# Side-chain chemistry at the interface of a nanobody and a DUF4352 domain

A surface of short strands and loops, made largely of small or polar residues, offers a binder little grease to bury. The chemical problem is to cover its nonpolar patches while satisfying the charged groups and backbone between them. Here the surface belongs to a DUF4352 domain-containing protein from Microbacteriaceae, and the binder is a nanobody of 112 residues. All structures and outcomes below are computed, and none has been measured.

Target sequence: MVEATWGQVADLGNGVQATIADSKRLEVKAETPGETSGPAVALTVELTNKSQGSIDVGSPIVTLTDQAGVLGQPTTSSPFKPFTGSVAPGKSAAAVLVFLVPRSDAGPFKLSVTYAAGQPTALFSGTI

Starting nanobody: EVQLVESGGGLVQAGGSLRLSCVASGIDISSRVMAWYRQPPGNERDWVATIGFSSAYYADSVKGRFTVSRDNAKNTLYLQMNSLEPEDTATYYCWDLRDDIWGQGTLVTVSS

Folding the sequences together gives this model.
Amino acid sequence: MVEATWGQVADLGNGVQATIADSKRLEVKAETPGETSGPAVALTVELTNKSQGSIDVGSPIVTLTDQAGVLGQPTTSSPFKPFTGSVAPGKSAAAVLVFLVPRSDAGPFKLSVTYAAGQPTALFSGTI
Amino acid sequence: EVQLVESGGGLVQAGGSLRLSCVASGIDISSRVMAWYRQPPGNERDWVATIGFSSAYYADSVKGRFTVSRDNAKNTLYLQMNSLEPEDTATYYCWDLRDDIWGQGTLVTVSS
């Protein structure tokens, strides 16, 4: 597990670097039946591949917790944008992860990111 | 071709201020996550600040003294450095996260 704050690069030790490149609060309007509207946070995660082989980023494992350990509810509502496909050597990929959290929840928050199963986890912390 | 060119470094007395510039070409910085790093003499490169789309983040050692900003019309990233200390002496680099592009650096020397 590699710890960093928002904006700081987490060097995973395998040639892959991760950072929280942006954070913001917003209101989500659910566009799909079964999804929930409400206050949310959006976090932009950037992965940079400095290794010599392509990496698969299509199935990341992510969780957001507040200062009390309460999980934010992930949503695929706008502006959610998943990582797509793979990242070639020397290239980067970005995702926008969106979590419903109460408007009153000031954080700080922790975001756990594992970009693929069996890979090192980055733990980011900060306020939004 | 993407290029980042830093300028604005120089010699300044402790307590003084400098504004660094990083002029970009080949990319539109309004759509990029950009950062400032610094390398003190004889030391590793240290993170200073990151600017995203709606937020900016700072290392604890510069928080409250440094401000990162951008002027999209000039395609230029800035670092306003106030209340400079001798420990801020370093070569300062701007960085484009997406393409992993660095500038050549600009030297800041803070004398006591």
């Amino acid at each position: 597990m590699v710890e960093a704050t928002w904006g700081q690069v987490a060097d995973l030790g395998n040639g892959v670097q991760a950072t929280i490149a942006d954070s913001k609060r917003l209101e989500v309007k659910a566009e799909t039946p079964g999804e929930t509207s409400g206050p949310a946070v959006a976090l932009t995660v950037e992965l940079t591949n400095k290794s010599q082989g392509s990496i698969d980023v299509g199935s990341p494992i992510v969780t957001l917790t507040d200062q009390a350990g309460v999980l934010g509810q992930p949503t695929t509502s706008s502006p959610f944008k998943p990582f797509t496909g793979s990242v070639a050597p020397g290239k980067s990929a970005a995702a926008v992860l969106v979590f419903l959290v109460p408007r009153s929840d000031a954080g700080p928050f922790k975001l756990s990111v594992t970009y693929a199963a069996g890979q090192p986890t980055a733990l980011f912390s900060g306020t939004i | 071709e993407v290029q980042l060119v830093e300028s604005g470094g120089g010699l300044v007395q402790a307590g003084g201020s400098l504004r660094l510039s990083c002029v970009a070409s080949g990319i539109d910085i309004s759509s990029r996550v950009m950062a400032w790093y610094r390398q003190p003499p004889g030391n590793e490169r240290d993170w200073v600040a990151t600017i995203g789309f709606s937020s900016a983040y700072y290392a604890d050692s510069v928080k409250g003294r440094f401000t990162v900003s951008r002027d999209n019309a000039k395609n230029t990233l800035y670092l306003q450095m106030n209340s400079l200390e001798p420990e801020d002496t370093a070569t300062y680099y701007c960085w484009d996260l997406r393409d992993d592009i660095w500038g050549q650096g600009t030297l800041v020397t803070v004398s006591s």

Residues are numbered sequentially along each chain, without an antibody scheme. In the starting model, the binder's CDR2 loop spans the target's Trp6, Gly7, Asp22 and Ser23, CDR1 touches Ala21, and CDR3 reaches Val9, Thr19, Glu46 and Lys50. Each mutant is made from the incumbent, the best design so far, and compared with it.

## Across the three loops

Against the incumbent, D99E likely ties on binding, and it is not kept. Neither aspartate nor the longer glutamate holds a steady target contact from this CDR3 position. Some contacts shift elsewhere, with no apparent net effect.

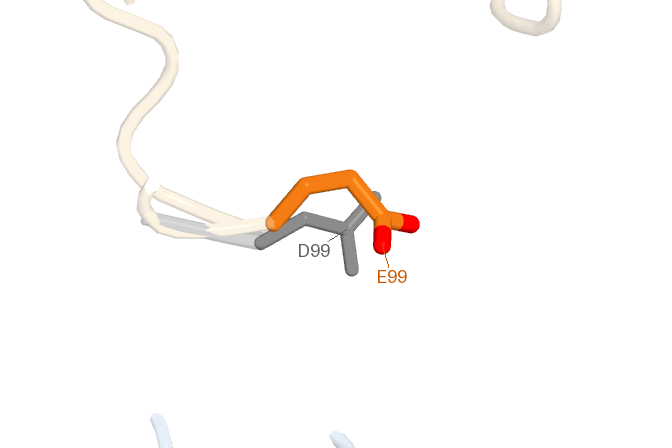
D99E with the old binder laid onto the new pose, old side chain gray and new orange; target residues, blue in these close-ups, are too distant to appear. Throughout, dashed lines are the polar contacts of just the one model drawn; a bond that most other predictions lack is treated as absent in the text.

Carrying Y57T, the binder is predicted to attach far less firmly. Its Tyr57, in CDR2, packs against the target's Trp6 and Gly7 and hydrogen-bonds to both the side chain and backbone of Ser23. Threonine retains a hydroxyl but probably cannot span these sites, and the mutant finds no reliable placement.

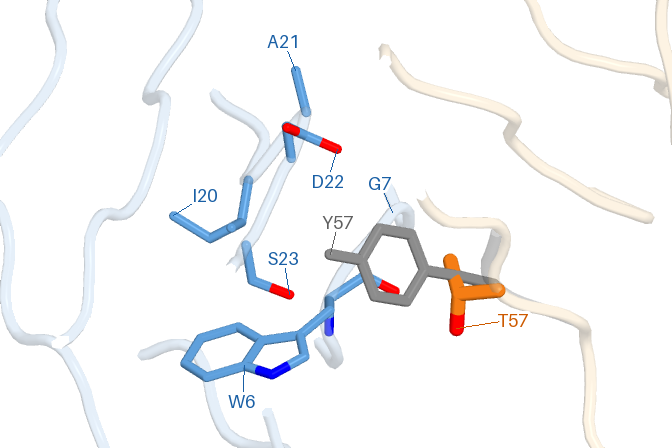
Y57T laid onto the earlier pose, near the target's Trp6, Gly7 and Ser23.

With V33H, modelled binding drops. The binder's Val33, in CDR1, rests on the target's Ala21, a simple meeting of small nonpolar groups. Histidine is larger and more polar, which may spoil that fit, and its pose is uncertain.

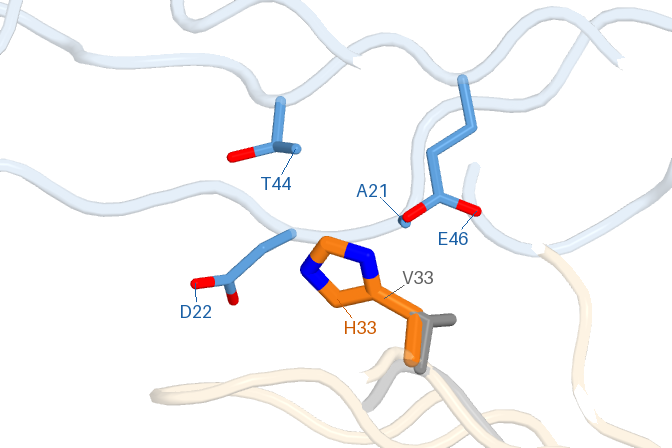
V33H with the target's Ala21, Asp22, Thr44 and Glu46.

Following F53Y, predicted binding is enhanced, and this mutant becomes the incumbent. The binder's Phe53, in CDR2, packs on the target's Asp22 and bonds to it through its backbone. Tyr53 instead lies on Ala21 and Thr44, forms a backbone-to-backbone hydrogen bond with Ala21, and hydrogen-bonds to Glu46. The added hydroxyl suits a carboxylate, and the new arrangement seems to outweigh contacts lost by the binder's Ser54, Leu97 and Arg98.

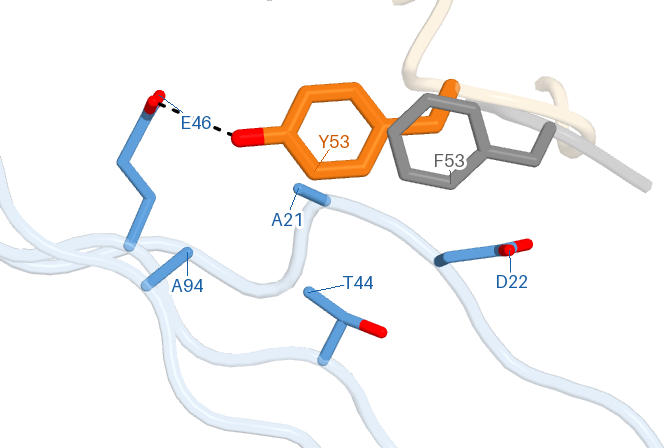
F53Y with the target's Ala21, Asp22, Thr44 and Glu46.

## CDR2 and its CDR1 neighbour

S54K likely beats the incumbent on binding and is carried forward with F53Y. The binder's Ser54 hydrogen-bonds to the target's Asp22, whereas lysine only grazes Ala21 and Asp22. These contacts do not explain the gain, although a positive charge near the aspartate could help at a distance.

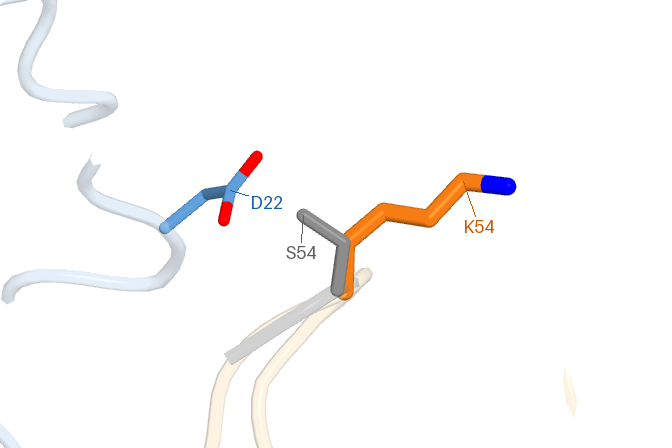
S54K beside the target's Asp22.

Y53N is expected to leave the binder far less firmly attached. Asparagine can donate hydrogen bonds, but it lacks the ring that covers the target's Ala21 and Thr44 and is probably too short to reach Glu46. No dependable pose emerges.

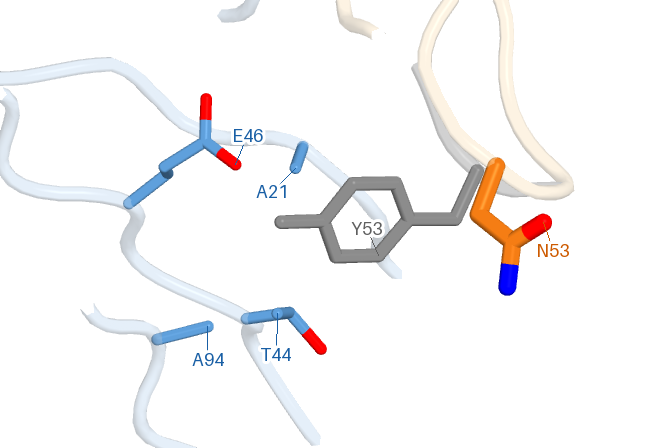
Y53N laid onto the earlier pose, near the target's Ala21, Thr44 and Glu46.

With Y57I, computed binding falls steeply. In the incumbent, the binder's Tyr57 now touches the target's Ile20 as well as Trp6, Gly7 and Ser23. Isoleucine is hydrophobic but offers neither a flat face nor a hydroxyl, and the complex cannot be placed with confidence.

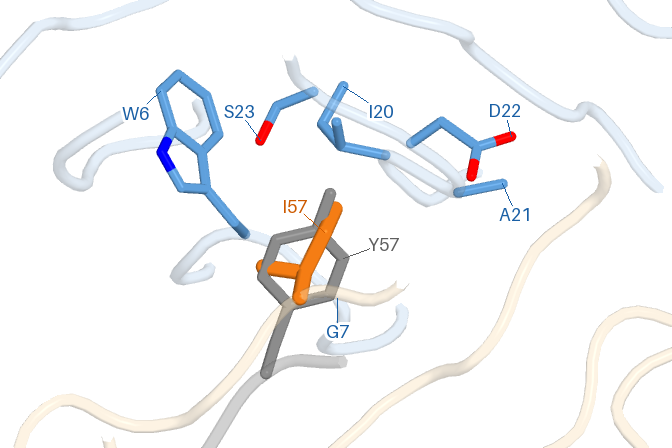
Y57I with the target's Trp6, Gly7, Ile20 and Ser23.

After Y57K, predicted binding is greatly reduced. Lysine has the length to approach the target's Ser23, yet the pose is unresolved. A flexible, charged chain is presumably a poor replacement for a rigid ring against Trp6 and Gly7.

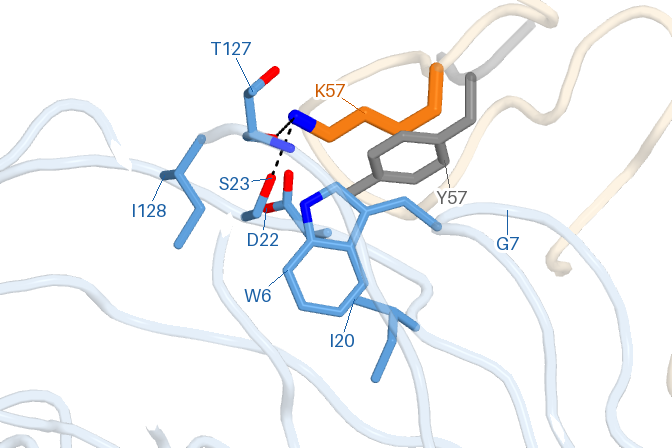
Y57K with the target's Trp6, Gly7, Ile20 and Ser23.

V33Y likely loses to the incumbent on binding by a wide margin. The binder's Val33 now packs on the target's Thr19 as well as Ala21, and the tyrosine mutant has no settled position. Together with the histidine result, this suggests too little room for a ring.

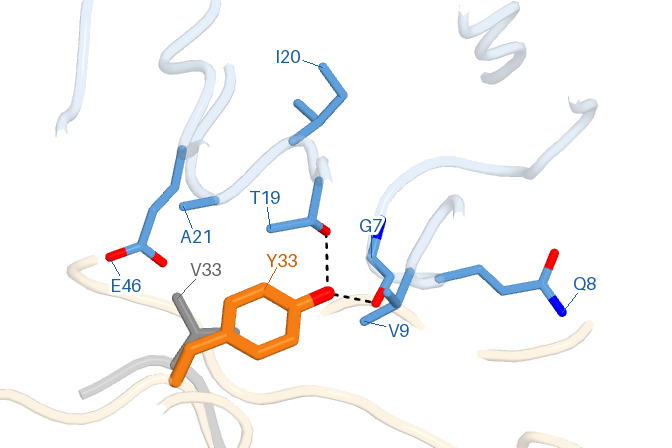
V33Y with the target's Val9, Thr19, Ile20 and Ala21.

Carrying Y57R, the binder should hold far less firmly, by prediction. Arginine supplies a planar group and hydrogen-bond donors, but again the docking is unreliable. Short polar, aliphatic and cationic replacements all fare badly, suggesting that the target's Trp6, Gly7 and Ser23 favor tyrosine's combination of ring and hydroxyl.

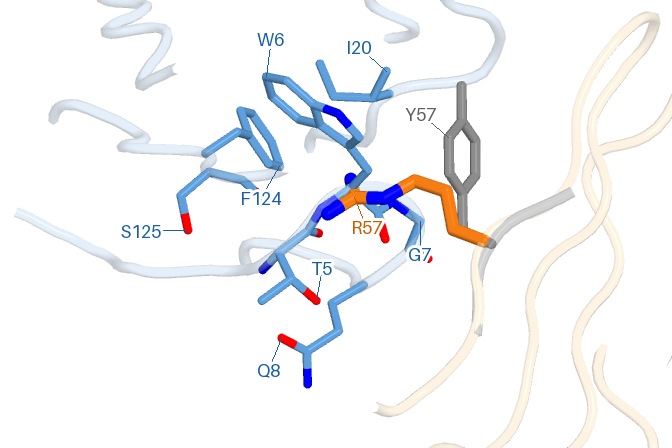
Y57R laid onto the earlier pose, near the target's Trp6, Gly7 and Ile20.

## CDR3 and the glycine of CDR2

With L97F, modelled binding rises sharply, and the edit joins the incumbent. The binder's Leu97, in CDR3, packs on the target's Val9 and Thr19 and bonds through its backbone to Lys50. Phenylalanine keeps that packing and extends it over Gln17, Ala18, Glu46 and Thr48. The binder's Arg98 takes over the backbone bond to Lys50, while its Tyr57 loses touch with Ile20. Even polar residues expose methyl and methylene groups, and covering these with a broad ring plausibly accounts for the gain.

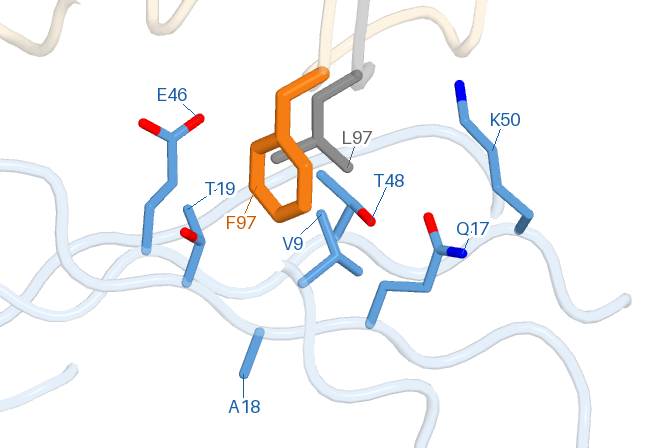
L97F with the target's Val9, Gln17, Ala18, Thr19, Glu46 and Thr48.

Following G52M, expected binding is much reduced. The binder's Gly52, in CDR2, lies just within reach of the target's Ala21. Methionine may crowd that gap or distort the loop, though the uncertain pose cannot distinguish the two.

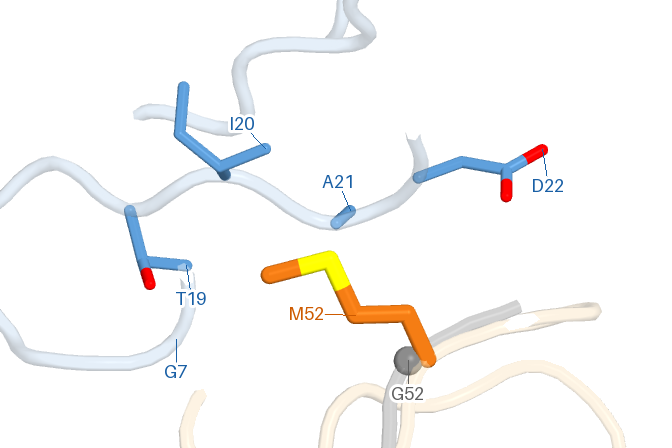
G52M laid onto the earlier pose, near the target's Ile20, Ala21 and Asp22.

Against the incumbent, F97R likely loses heavily on binding. Arginine could in principle pair with the target's Glu46, but no trustworthy pose results. It probably brings charge onto the patch around Val9 and Thr19 that phenylalanine shields from water.

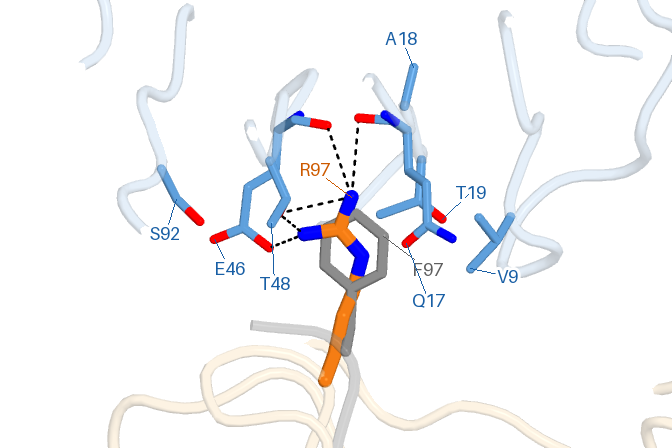
F97R with the target's Val9, Thr19, Glu46 and Thr48.

Carrying D99G, the binder is predicted to attach about as firmly, so the incumbent stands. Aspartate and glycine both merely brush the target's Lys50. As with the earlier glutamate, the side chain at this binder position seems to contribute little.

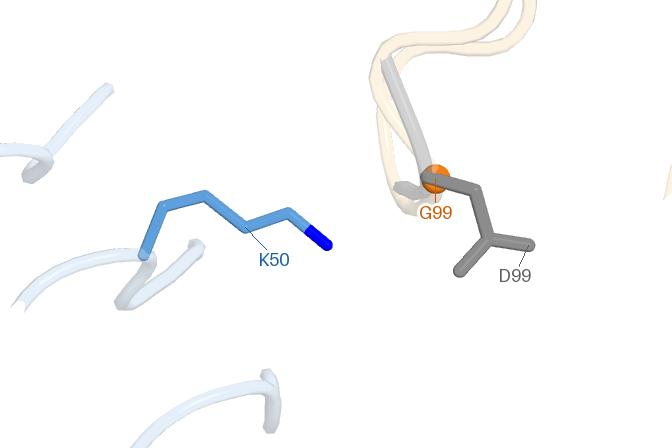
D99G beside the target's Lys50.

With F97H, computed binding drops sharply. Histidine still packs on the target's Thr19 and Glu46, hydrogen-bonds to Glu46, and bonds through its backbone to Thr48, but it leaves Val9, Gln17 and Ala18. The binder's Asp100 gains a salt bridge to Lys50 as its Arg98 loses the backbone bond there. The new polar contacts apparently cannot repay the lost nonpolar coverage.

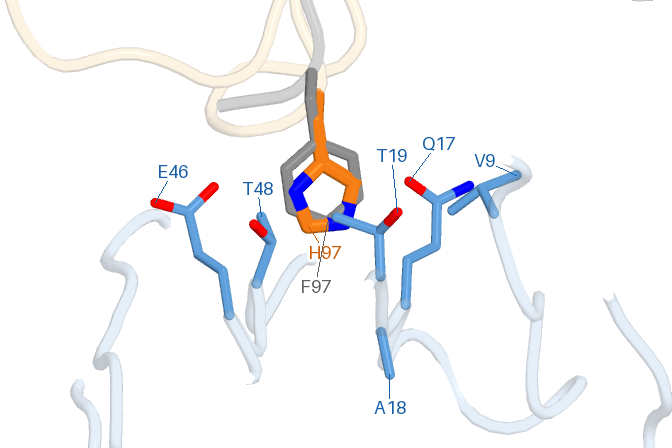
F97H with the target's Val9, Thr19, Glu46 and Thr48.

## Along the CDR2 contact surface

After S55K, predicted binding is reduced. The binder's Ser55 hydrogen-bonds to the target's Asp22 and to the backbone of Ser23. Lysine keeps the backbone bond and packs on Ser23, but loses Asp22 despite their opposite charges. A short, well-placed hydroxyl appears to serve better here.

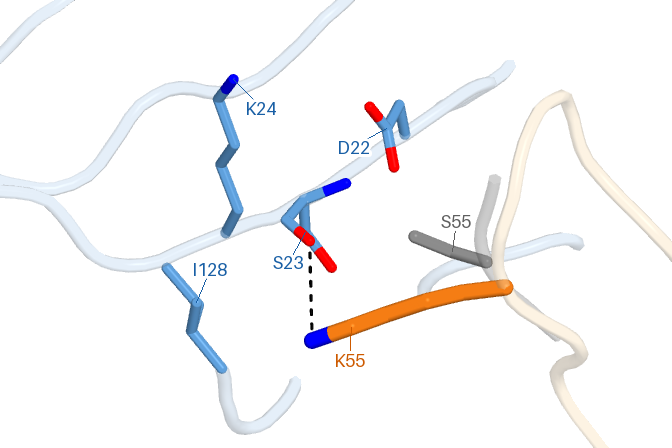
S55K with the target's Asp22, Ser23 and Lys24.

T50S likely trails the incumbent on binding. At this position at the base of CDR2, both residues pack on the target's Gly7 and hydrogen-bond to its backbone, so the contacts leave the loss unexplained. Threonine's methyl group may fill space or steady the hydroxyl.

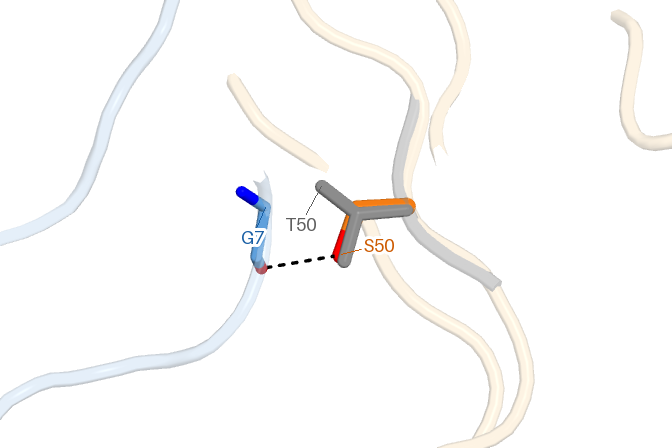
T50S beside the target's Gly7.

Carrying Y53I, the binder is expected to attach far less firmly. Isoleucine preserves the backbone bond with the target's Ala21 but packs on Asp22, giving up the packing on Ala21 and Thr44 and the hydrogen bond to Glu46. Read with phenylalanine and asparagine, this suggests that the position needs a ring and benefits further from a hydroxyl.

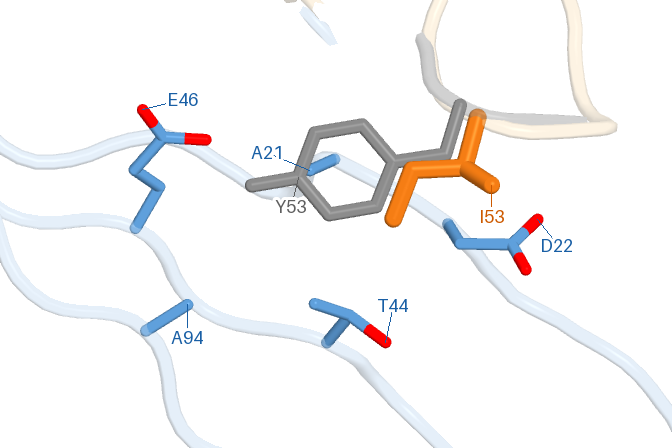
Y53I with the target's Ala21, Asp22, Thr44 and Glu46.

With G52N, modelled binding falls a long way, and no convincing pose remains. Asparagine differs chemically from methionine yet fares similarly. The likely requirement is glycine's small size beside the target's Ala21, or its backbone freedom.

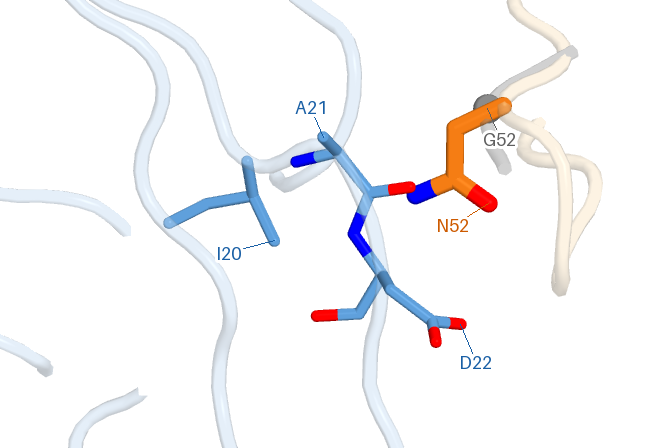
G52N laid onto the earlier pose, near the target's Ile20, Ala21 and Asp22.

## What the target asks of a binder

The best design combines F53Y, S54K and L97F. It is predicted to bind far better than the start, with a confidently modelled interface.

Final nanobody: EVQLVESGGGLVQAGGSLRLSCVASGIDISSRVMAWYRQPPGNERDWVATIGYKSAYYADSVKGRFTVSRDNAKNTLYLQMNSLEPEDTATYYCWDFRDDIWGQGTLVTVSS

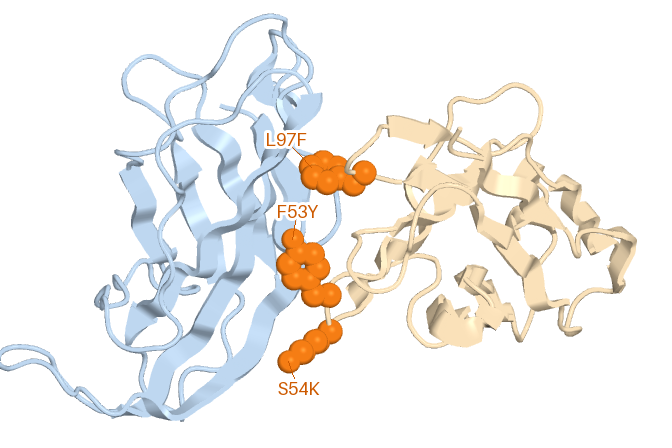
The final complex, with the target pale blue, the binder pale orange and the changed side chains as orange spheres.

The predictions favor an interface carried by aromatic residues, each matched to its patch. Binder position 97 wants a broad nonpolar ring across the target's Val9, Thr19 and their neighbours. Position 53 wants tyrosine, covering Ala21 and Thr44 while bonding to Glu46. Position 57 wants tyrosine too, linking Trp6 and Gly7 to Ser23.

Between the rings, the models prefer small binder residues: Val33 against the target's Thr19 and Ala21, Thr50 against Gly7, Ser55 bonding to Asp22 and Ser23, and Gly52 with no side chain at all. Lysine is favored over serine at binder position 54, while position 99 tolerates both changes tried. The binder's Trp47, Trp95 and Arg98 also contact the target, the last through a salt bridge to Glu46, but they remain untested.

The predictions argue against adding bulk at binder positions 33 and 52, removing the rings at 53 and 57, trimming Thr50, or placing a polar or charged side chain at 97. A nearby target carboxylate is not reason enough to add a positive charge, which helps at position 54 in these models but hurts at 55 and 97.